# A helical minibinder against TsaE

The surface this binder covers on TsaE, a tRNA threonylcarbamoyladenosine biosynthesis protein from Mycoplasmatota, consists of a strand, a stretch of helix and the surrounding loops. It mixes aromatic side chains with polar and charged groups. The binder has 69 residues and faces it with two helices.

Target sequence: MNYNHLINTLNNKEKILVKTIEDLHLVVNKILSLNKQFIYLIGDFGAGKTAFVKALAKALGINQEITSPSFNFMFSYNKLIHIDLDNYNSDLSEFEDYFEDKFVAIEWANKLKFLYNNSVVIFIKMLENEEREFNIHW

Starting binder: QSGIDLSKYSKDELKEFRKAAYKAQEKLHNFIDSGGKSGLVPDYILDKAREALEEVREFLREVNYYLAQ

The two are predicted to dock like this:
Amino acid sequence: MNYNHLINTLNNKEKILVKTIEDLHLVVNKILSLNKQFIYLIGDFGAGKTAFVKALAKALGINQEITSPSFNFMFSYNKLIHIDLDNYNSDLSEFEDYFEDKFVAIEWANKLKFLYNNSVVIFIKMLENEEREFNIHW
Amino acid sequence: QSGIDLSKYSKDELKEFRKAAYKAQEKLHNFIDSGGKSGLVPDYILDKAREALEEVREFLREVNYYLAQ
Repeated sequence: MNYNHLINTLNNKEKILVKTIEDLHLVVNKILSLNKQFIYLIGDFGAGKTAFVKALAKALGINQEITSPSFNFMFSYNKLIHIDLDNYNSDLSEFEDYFEDKFVAIEWANKLKFLYNNSVVIFIKMLENEEREFNIHW
Repeated sequence: QSGIDLSKYSKDELKEFRKAAYKAQEKLHNFIDSGGKSGLVPDYILDKAREALEEVREFLREVNYYLAQ
């Protein structure tokens, strides 16, 4: 498991407990306050990665239904790039021209070998009673 | 299925088609979002834009699968 290498250069951390879907705005507000372009989402299937991206998109003014890109790999919106690496085994350099100044939310980011500059890494753990622990590193 | 025979194009040509398709996807996303908010775009037109978006997404799935081979 290579995801620990992603946080070696990050000195700050915070935990946020999410008990209900409505608590996701607390995590989104924190992430937006950090203003990091690249948002790396790491967690098991069903942990809440796509639910977080939905909440982030809503906060960015995107009212469309957000689904995981899956085999599309990347969905591009006005202020947001949404990437799903579950089925992708190469680096992202080929797509860098699309990033511009958009936020880039990357699901299954533990597959990456490197972080871009201006990154925040989020580990999502499902707890008992389906609560989620968001461990944020920046 | 897009109906395009991808084997007739080089890898570089397919990457250029993919770039154009991602741009089309973004334009369709933005049109659907702004049109829905405005209330000035008839539902029939928004539905056609959604259909076009799904066609672009299907094309992207096919090209991404082909290039990963």

Each round makes one or more swaps in the parent sequence, meaning the best design so far. Structures and binding outcomes alike are computed, so experiments might tell a different story.

## Binder helix 2 and the target's aromatic patch

Round 1 makes N64->W in helix 2, and the variant is predicted to associate with the target far more readily than the starting binder. The start has no reliably placed complex, so there are no old contacts to compare. The tryptophan lies against target F73, Y88, S90 and F95, where its broad ring plausibly buries nonpolar surface that a small, polar asparagine cannot. This variant becomes the parent sequence.

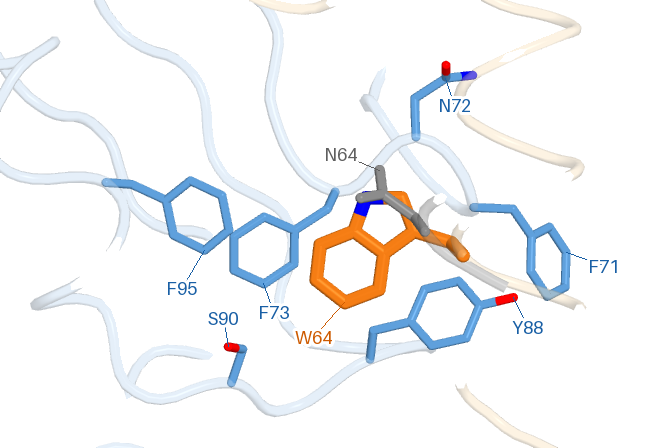
N64->W beside target F71, N72, F73, Y88, S90 and F95, with the old side chain gray, the new one orange and target residues blue. These views use one predicted model apiece and draw its polar contacts as dashes; the text goes by what most predictions agree on, which may be fewer bonds.

## Around the target helix

Round 2 concerns Y22->M in helix 1, and predicted binding worsens sharply. The tyrosine rests against target M74, F95 and Y98 and hydrogen-bonds to the backbone of N72. Methionine is hydrophobic too, but has neither ring nor hydroxyl, which may be why the variant finds no dependable docking position.

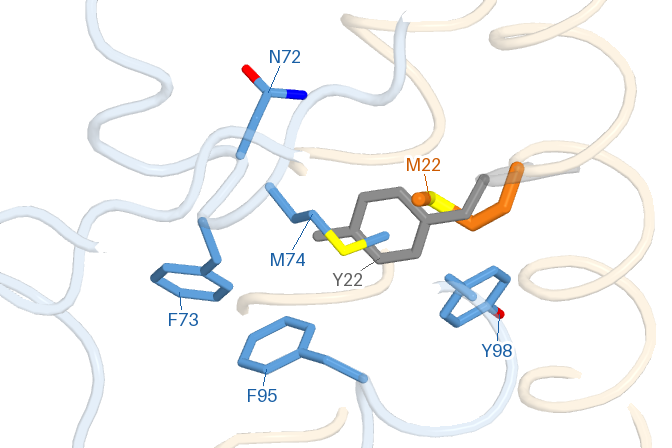
Y22->M with target N72, F73, M74, F95 and Y98.

Round 3 combines K15->G, Y22->L and E26->D in helix 1. Relative to the parent sequence, it is expected to bind far worse. Besides removing the tyrosine, it alters the residues that form salt bridges from binder K15 to target E94 and from binder E26 to target K102. Glycine can loosen a helix and aspartate has less reach than glutamate, but the complex is too uncertain to apportion blame.

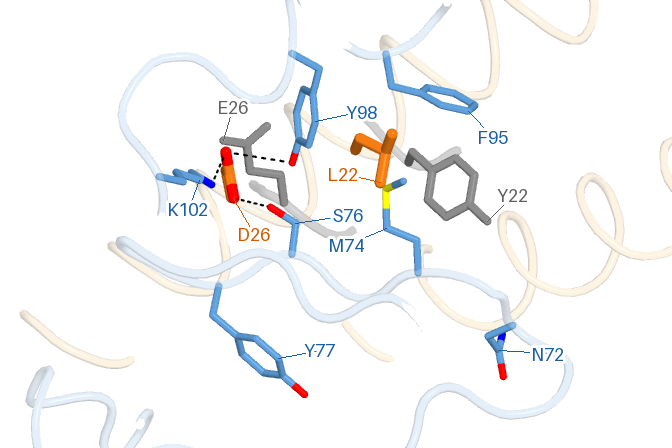
Y22->L and E26->D with target N72, M74, S76, Y77, F95, Y98 and K102.

In round 4, introducing A24->K, E26->S and W64->N greatly lowers predicted affinity. Binder A24 has no consistent target partner, whereas serine at 26 gives up the charge facing target K102, and asparagine at 64 removes the ring from the aromatic patch. The binder again lacks a trustworthy placement. Round 1 makes the lost tryptophan the leading suspect, though the other swaps may contribute.

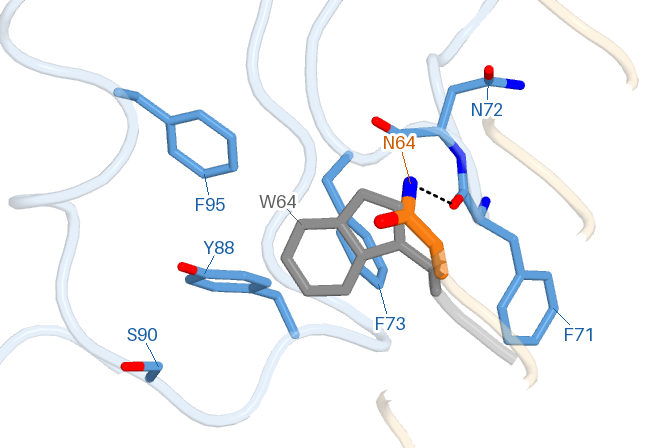
W64->N with target F71, N72, F73, Y88, S90 and F95.

## The target strand and its neighbouring loops

Round 5 makes D33->K in helix 1 with R57->V and R61->K in helix 2, and the modelled variant associates far less readily. In the parent sequence, D33 hydrogen-bonds to the backbone of target N63, R57 leans on target N72 and F75, and R61 on target F71 and N72. No convincing complex emerges afterwards, and the charge reversal cannot be separated from the loss of the arginines.

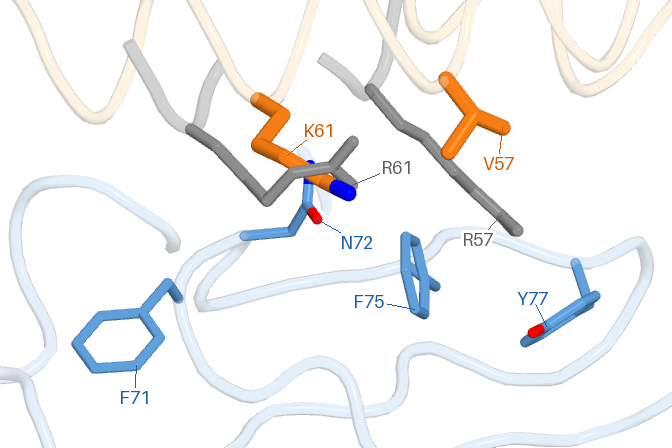
R57->V and R61->K with target F71, N72, F75 and Y77.

Round 6 takes D33->T alone, and computed binding worsens greatly. Threonine trades the bond to the target N63 backbone for a hydrogen bond and packing with target Q64, while binder H29 loses its backbone bond to that glutamine. New hydrogen bonds also appear to target S76 and N72, so the contacts do not readily explain so large a drop. Aspartate may simply hold this loop in a better arrangement.

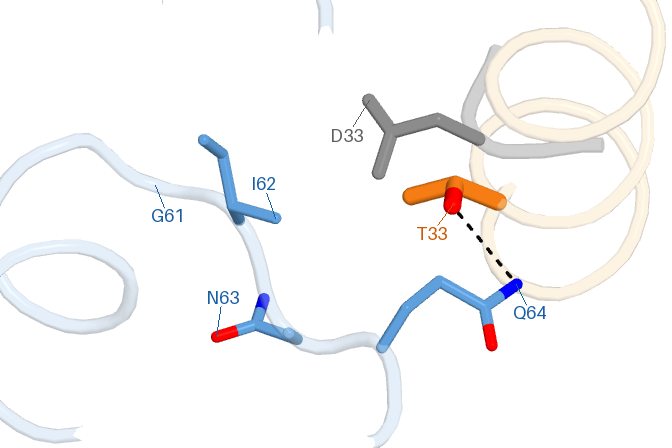
D33->T with target G61, I62, N63 and Q64.

Round 7 brings K19->L, H29->T and R57->N. Against the parent sequence, the variant is predicted to bind better. Position 19 exchanges a backbone hydrogen bond to target Y98 for hydrophobic contact with F95. Threonine 29 gives up histidine's packing against target Q64 and Y77 but bonds to the S76 backbone. Asparagine 57 leaves target F75, stays against N72 and adds a backbone bond to it. Binder Q25 and R61 gain hydrogen bonds as well. No single swap can take the credit, and all three are carried forward.

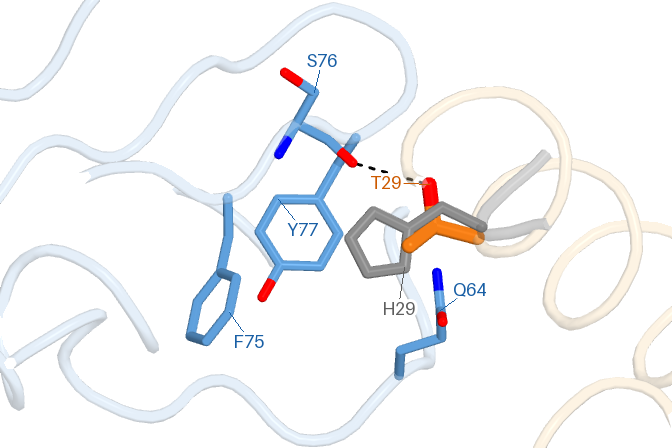
H29->T with target Q64, F75, S76 and Y77.

## Between the target strand and helix

In round 8, introducing Y22->W cuts modelled affinity steeply. Tryptophan still meets target M74 and Y98 and reaches S76 and I81, but loses F95 and the hydrogen bonds to N72 and Y98. Binder Q25 and T29 also lose bonds to the strand's backbone, suggesting that the larger ring nudges helix 1 out of position.

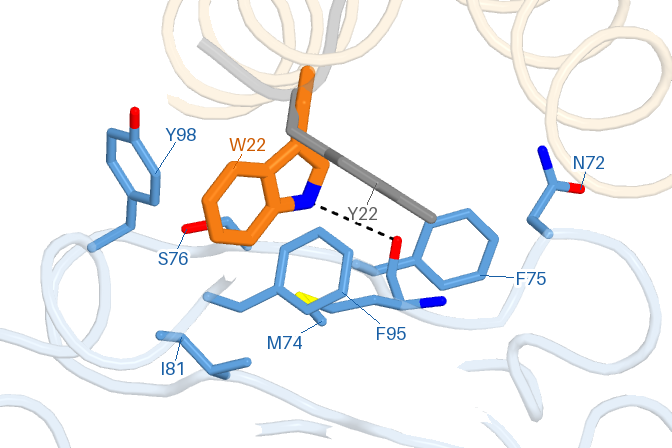
Y22->W with target N72, M74, F75, S76, I81, F95 and Y98.

Round 9 makes R18->A, N30->R and R61->H, and the variant is expected to associate far less readily. Beforehand, binder R18 forms a salt bridge with target E94, N30 bonds to the backbone of target N78, and R61 lies along target F71 and N72, bonding to the latter. Alanine cannot keep a salt bridge, and the other swaps change reach and shape. With no credible complex, any of them could be responsible.

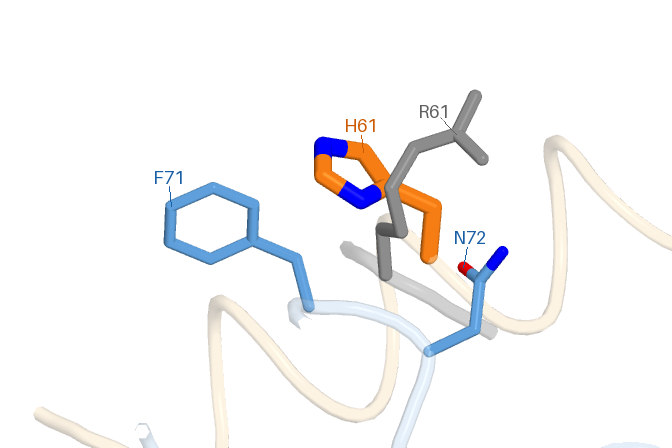
R61->H with target F71 and N72.

Round 10 turns to T29->M, and predicted binding holds about level. Methionine keeps the backbone bond to target Q64 and replaces threonine's hydrogen bond to the S76 backbone with packing against S76 and Y77. That looks like an even trade, and the parent sequence keeps threonine.

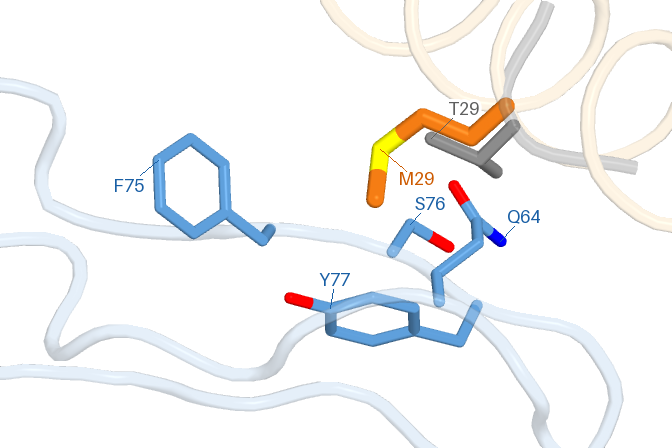
T29->M with target Q64, F75, S76 and Y77.

Round 11 tests Y22->L alone. Compared with the parent sequence, it is predicted to bind far worse. Leucine still touches target M74, F95 and Y98 and keeps the backbone bond to Y98, but cannot supply tyrosine's bond to the N72 backbone. Binder W64 picks up a bond there instead, while binder K23 and N57 lose packing. Together with the methionine and tryptophan results, this suggests that the site needs tyrosine's particular combination of ring shape and hydroxyl.

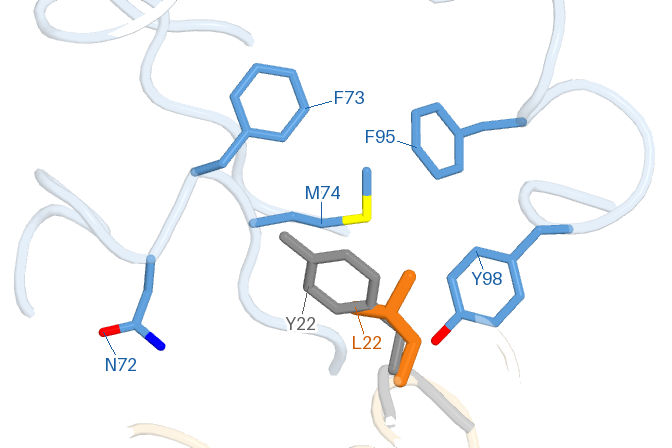
Y22->L with target N72, F73, M74, F95 and Y98.

## The loops facing binder helix 2

In round 12, introducing K15->E, K23->M and R61->V lowers expected affinity by a large margin. Glutamate at 15 puts a negative charge near target E94, which the lysine only grazes. Methionine replaces a lysine resting on target Y98, and valine is probably too short to follow arginine along target F71 and N72. These remain possibilities, since the variant cannot be placed with confidence.

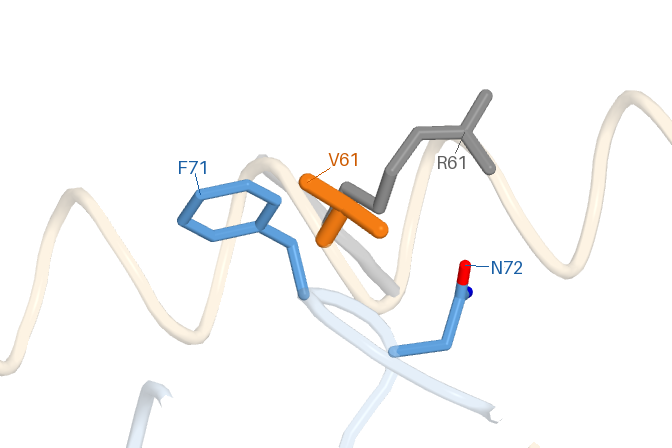
R61->V with target F71 and N72, the variant superimposed on the earlier design's pose.

Round 13 makes W64->V, and the variant is computed to associate far less readily. Valine retains contact with target Y88 but not with F73, S90 or F95, and new packing from binder R18 and T29 does not compensate. Hydrophobicity alone appears insufficient here: the side chain must also span the patch.

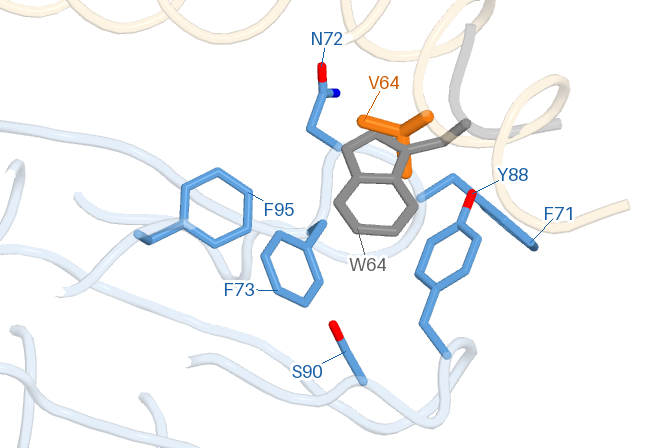
W64->V with target F71, N72, F73, Y88, S90 and F95.

## Along the later turns of binder helix 1

Round 14 groups T29->Y with R61->T and Y65->S in helix 2, and modelled binding worsens. Tyrosine 29 lies against target Q64, F75 and Y77 but lacks threonine's hydrogen bonds. Threonine 61 merely brushes the loop that arginine packed against and bonded to, while position 65 only skims target Y88 before and after. The losses at 29 and 61 are plausible causes, though neither is isolated.

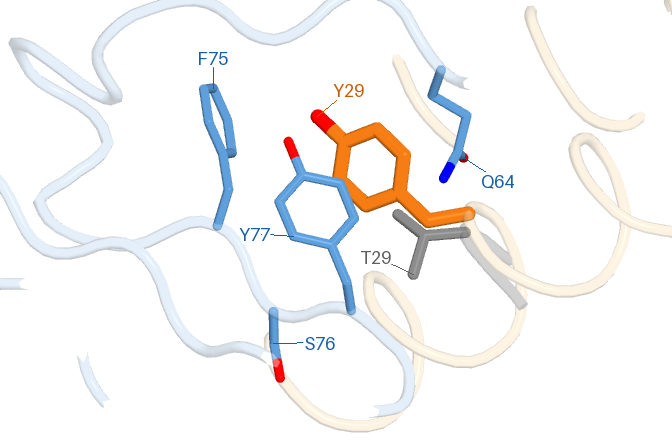
T29->Y with target Q64, F75, S76 and Y77.

Round 15 makes T29->H. Relative to the parent sequence, it is predicted to bind better, and it is carried forward. Histidine loses the backbone bond to target Q64 but keeps a hydrogen bond to the S76 backbone while setting its ring against F75 and Y77. It seems to combine what threonine and methionine offer separately. Elsewhere, binder E26 gains a bond to target S76, and binder N57 and R61 lose theirs to target N72. Because this restores the starting histidine, the gain in round 7 probably comes from K19->L, R57->N or both.

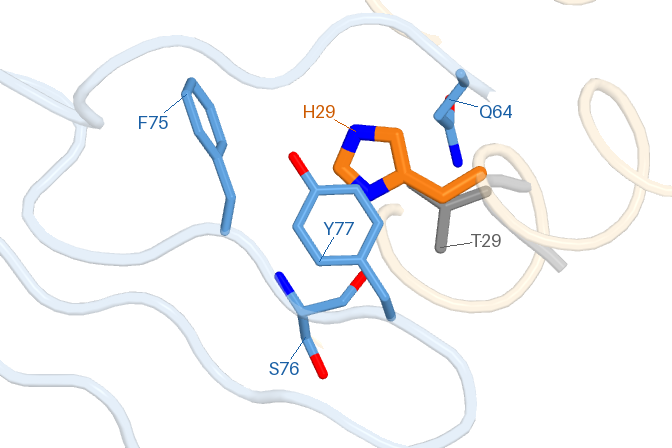
T29->H with target Q64, F75, S76 and Y77.

In round 16, introducing K37->I leaves predicted affinity about the same. Isoleucine stays against target N63 but drops lysine's hydrogen bond to the backbone of target G61, which suggests that this bond adds little. The parent sequence keeps lysine.

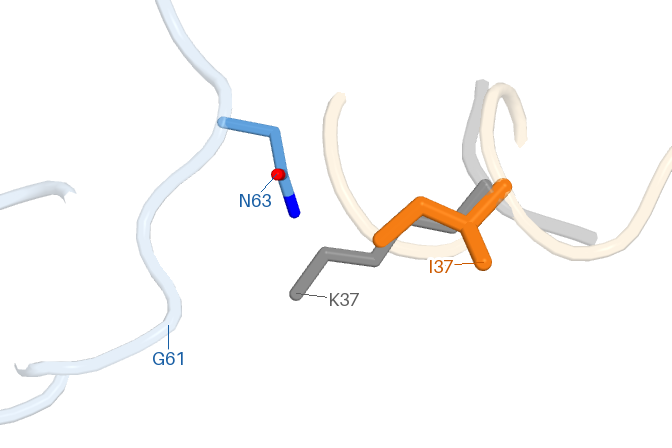
K37->I with target G61 and N63.

## The interface as a whole

The best design overall comes from round 15. It differs from the start by K19->L, R57->N and N64->W, has a confidently modelled interface, and is predicted to bind far better.

Final binder: QSGIDLSKYSKDELKEFRLAAYKAQEKLHNFIDSGGKSGLVPDYILDKAREALEEVNEFLREVWYYLAQ

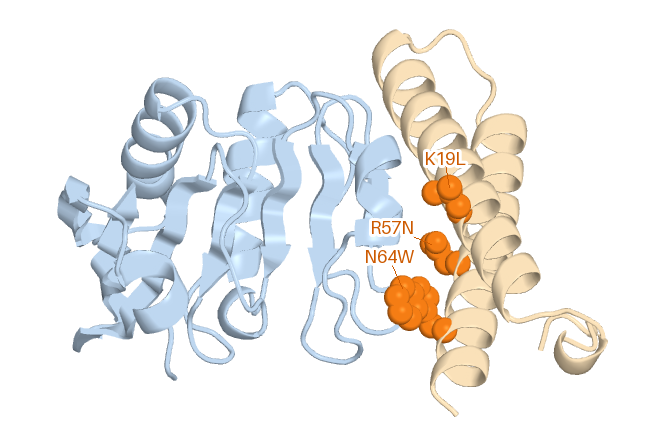
The whole final complex, with the target pale blue, the binder pale orange and the side chains that differ from the start as orange spheres.

The predictions favor two aromatic anchors on the binder. Position 64 wants a broad ring, tryptophan, across target F73, Y88 and F95. Position 22 wants tyrosine, fitting against target M74, F95 and Y98 while bonding to the N72 backbone. Along the strand they favor histidine at 29, which both packs and hydrogen-bonds, and by the target N63 loop, aspartate at 33. Leucine 19 and asparagine 57 are supported as a pair, and position 37 accepts lysine or isoleucine.

More tentatively, since the evidence comes from combined swaps, they favor keeping binder K15 and R18 opposite target E94, E26 opposite target K102, N30 by target N78, and R61 along target F71 and N72. What they disfavor most clearly is a small side chain at 64, threonine at 33, and replacing tyrosine 22 with an aliphatic side chain or a bulkier ring.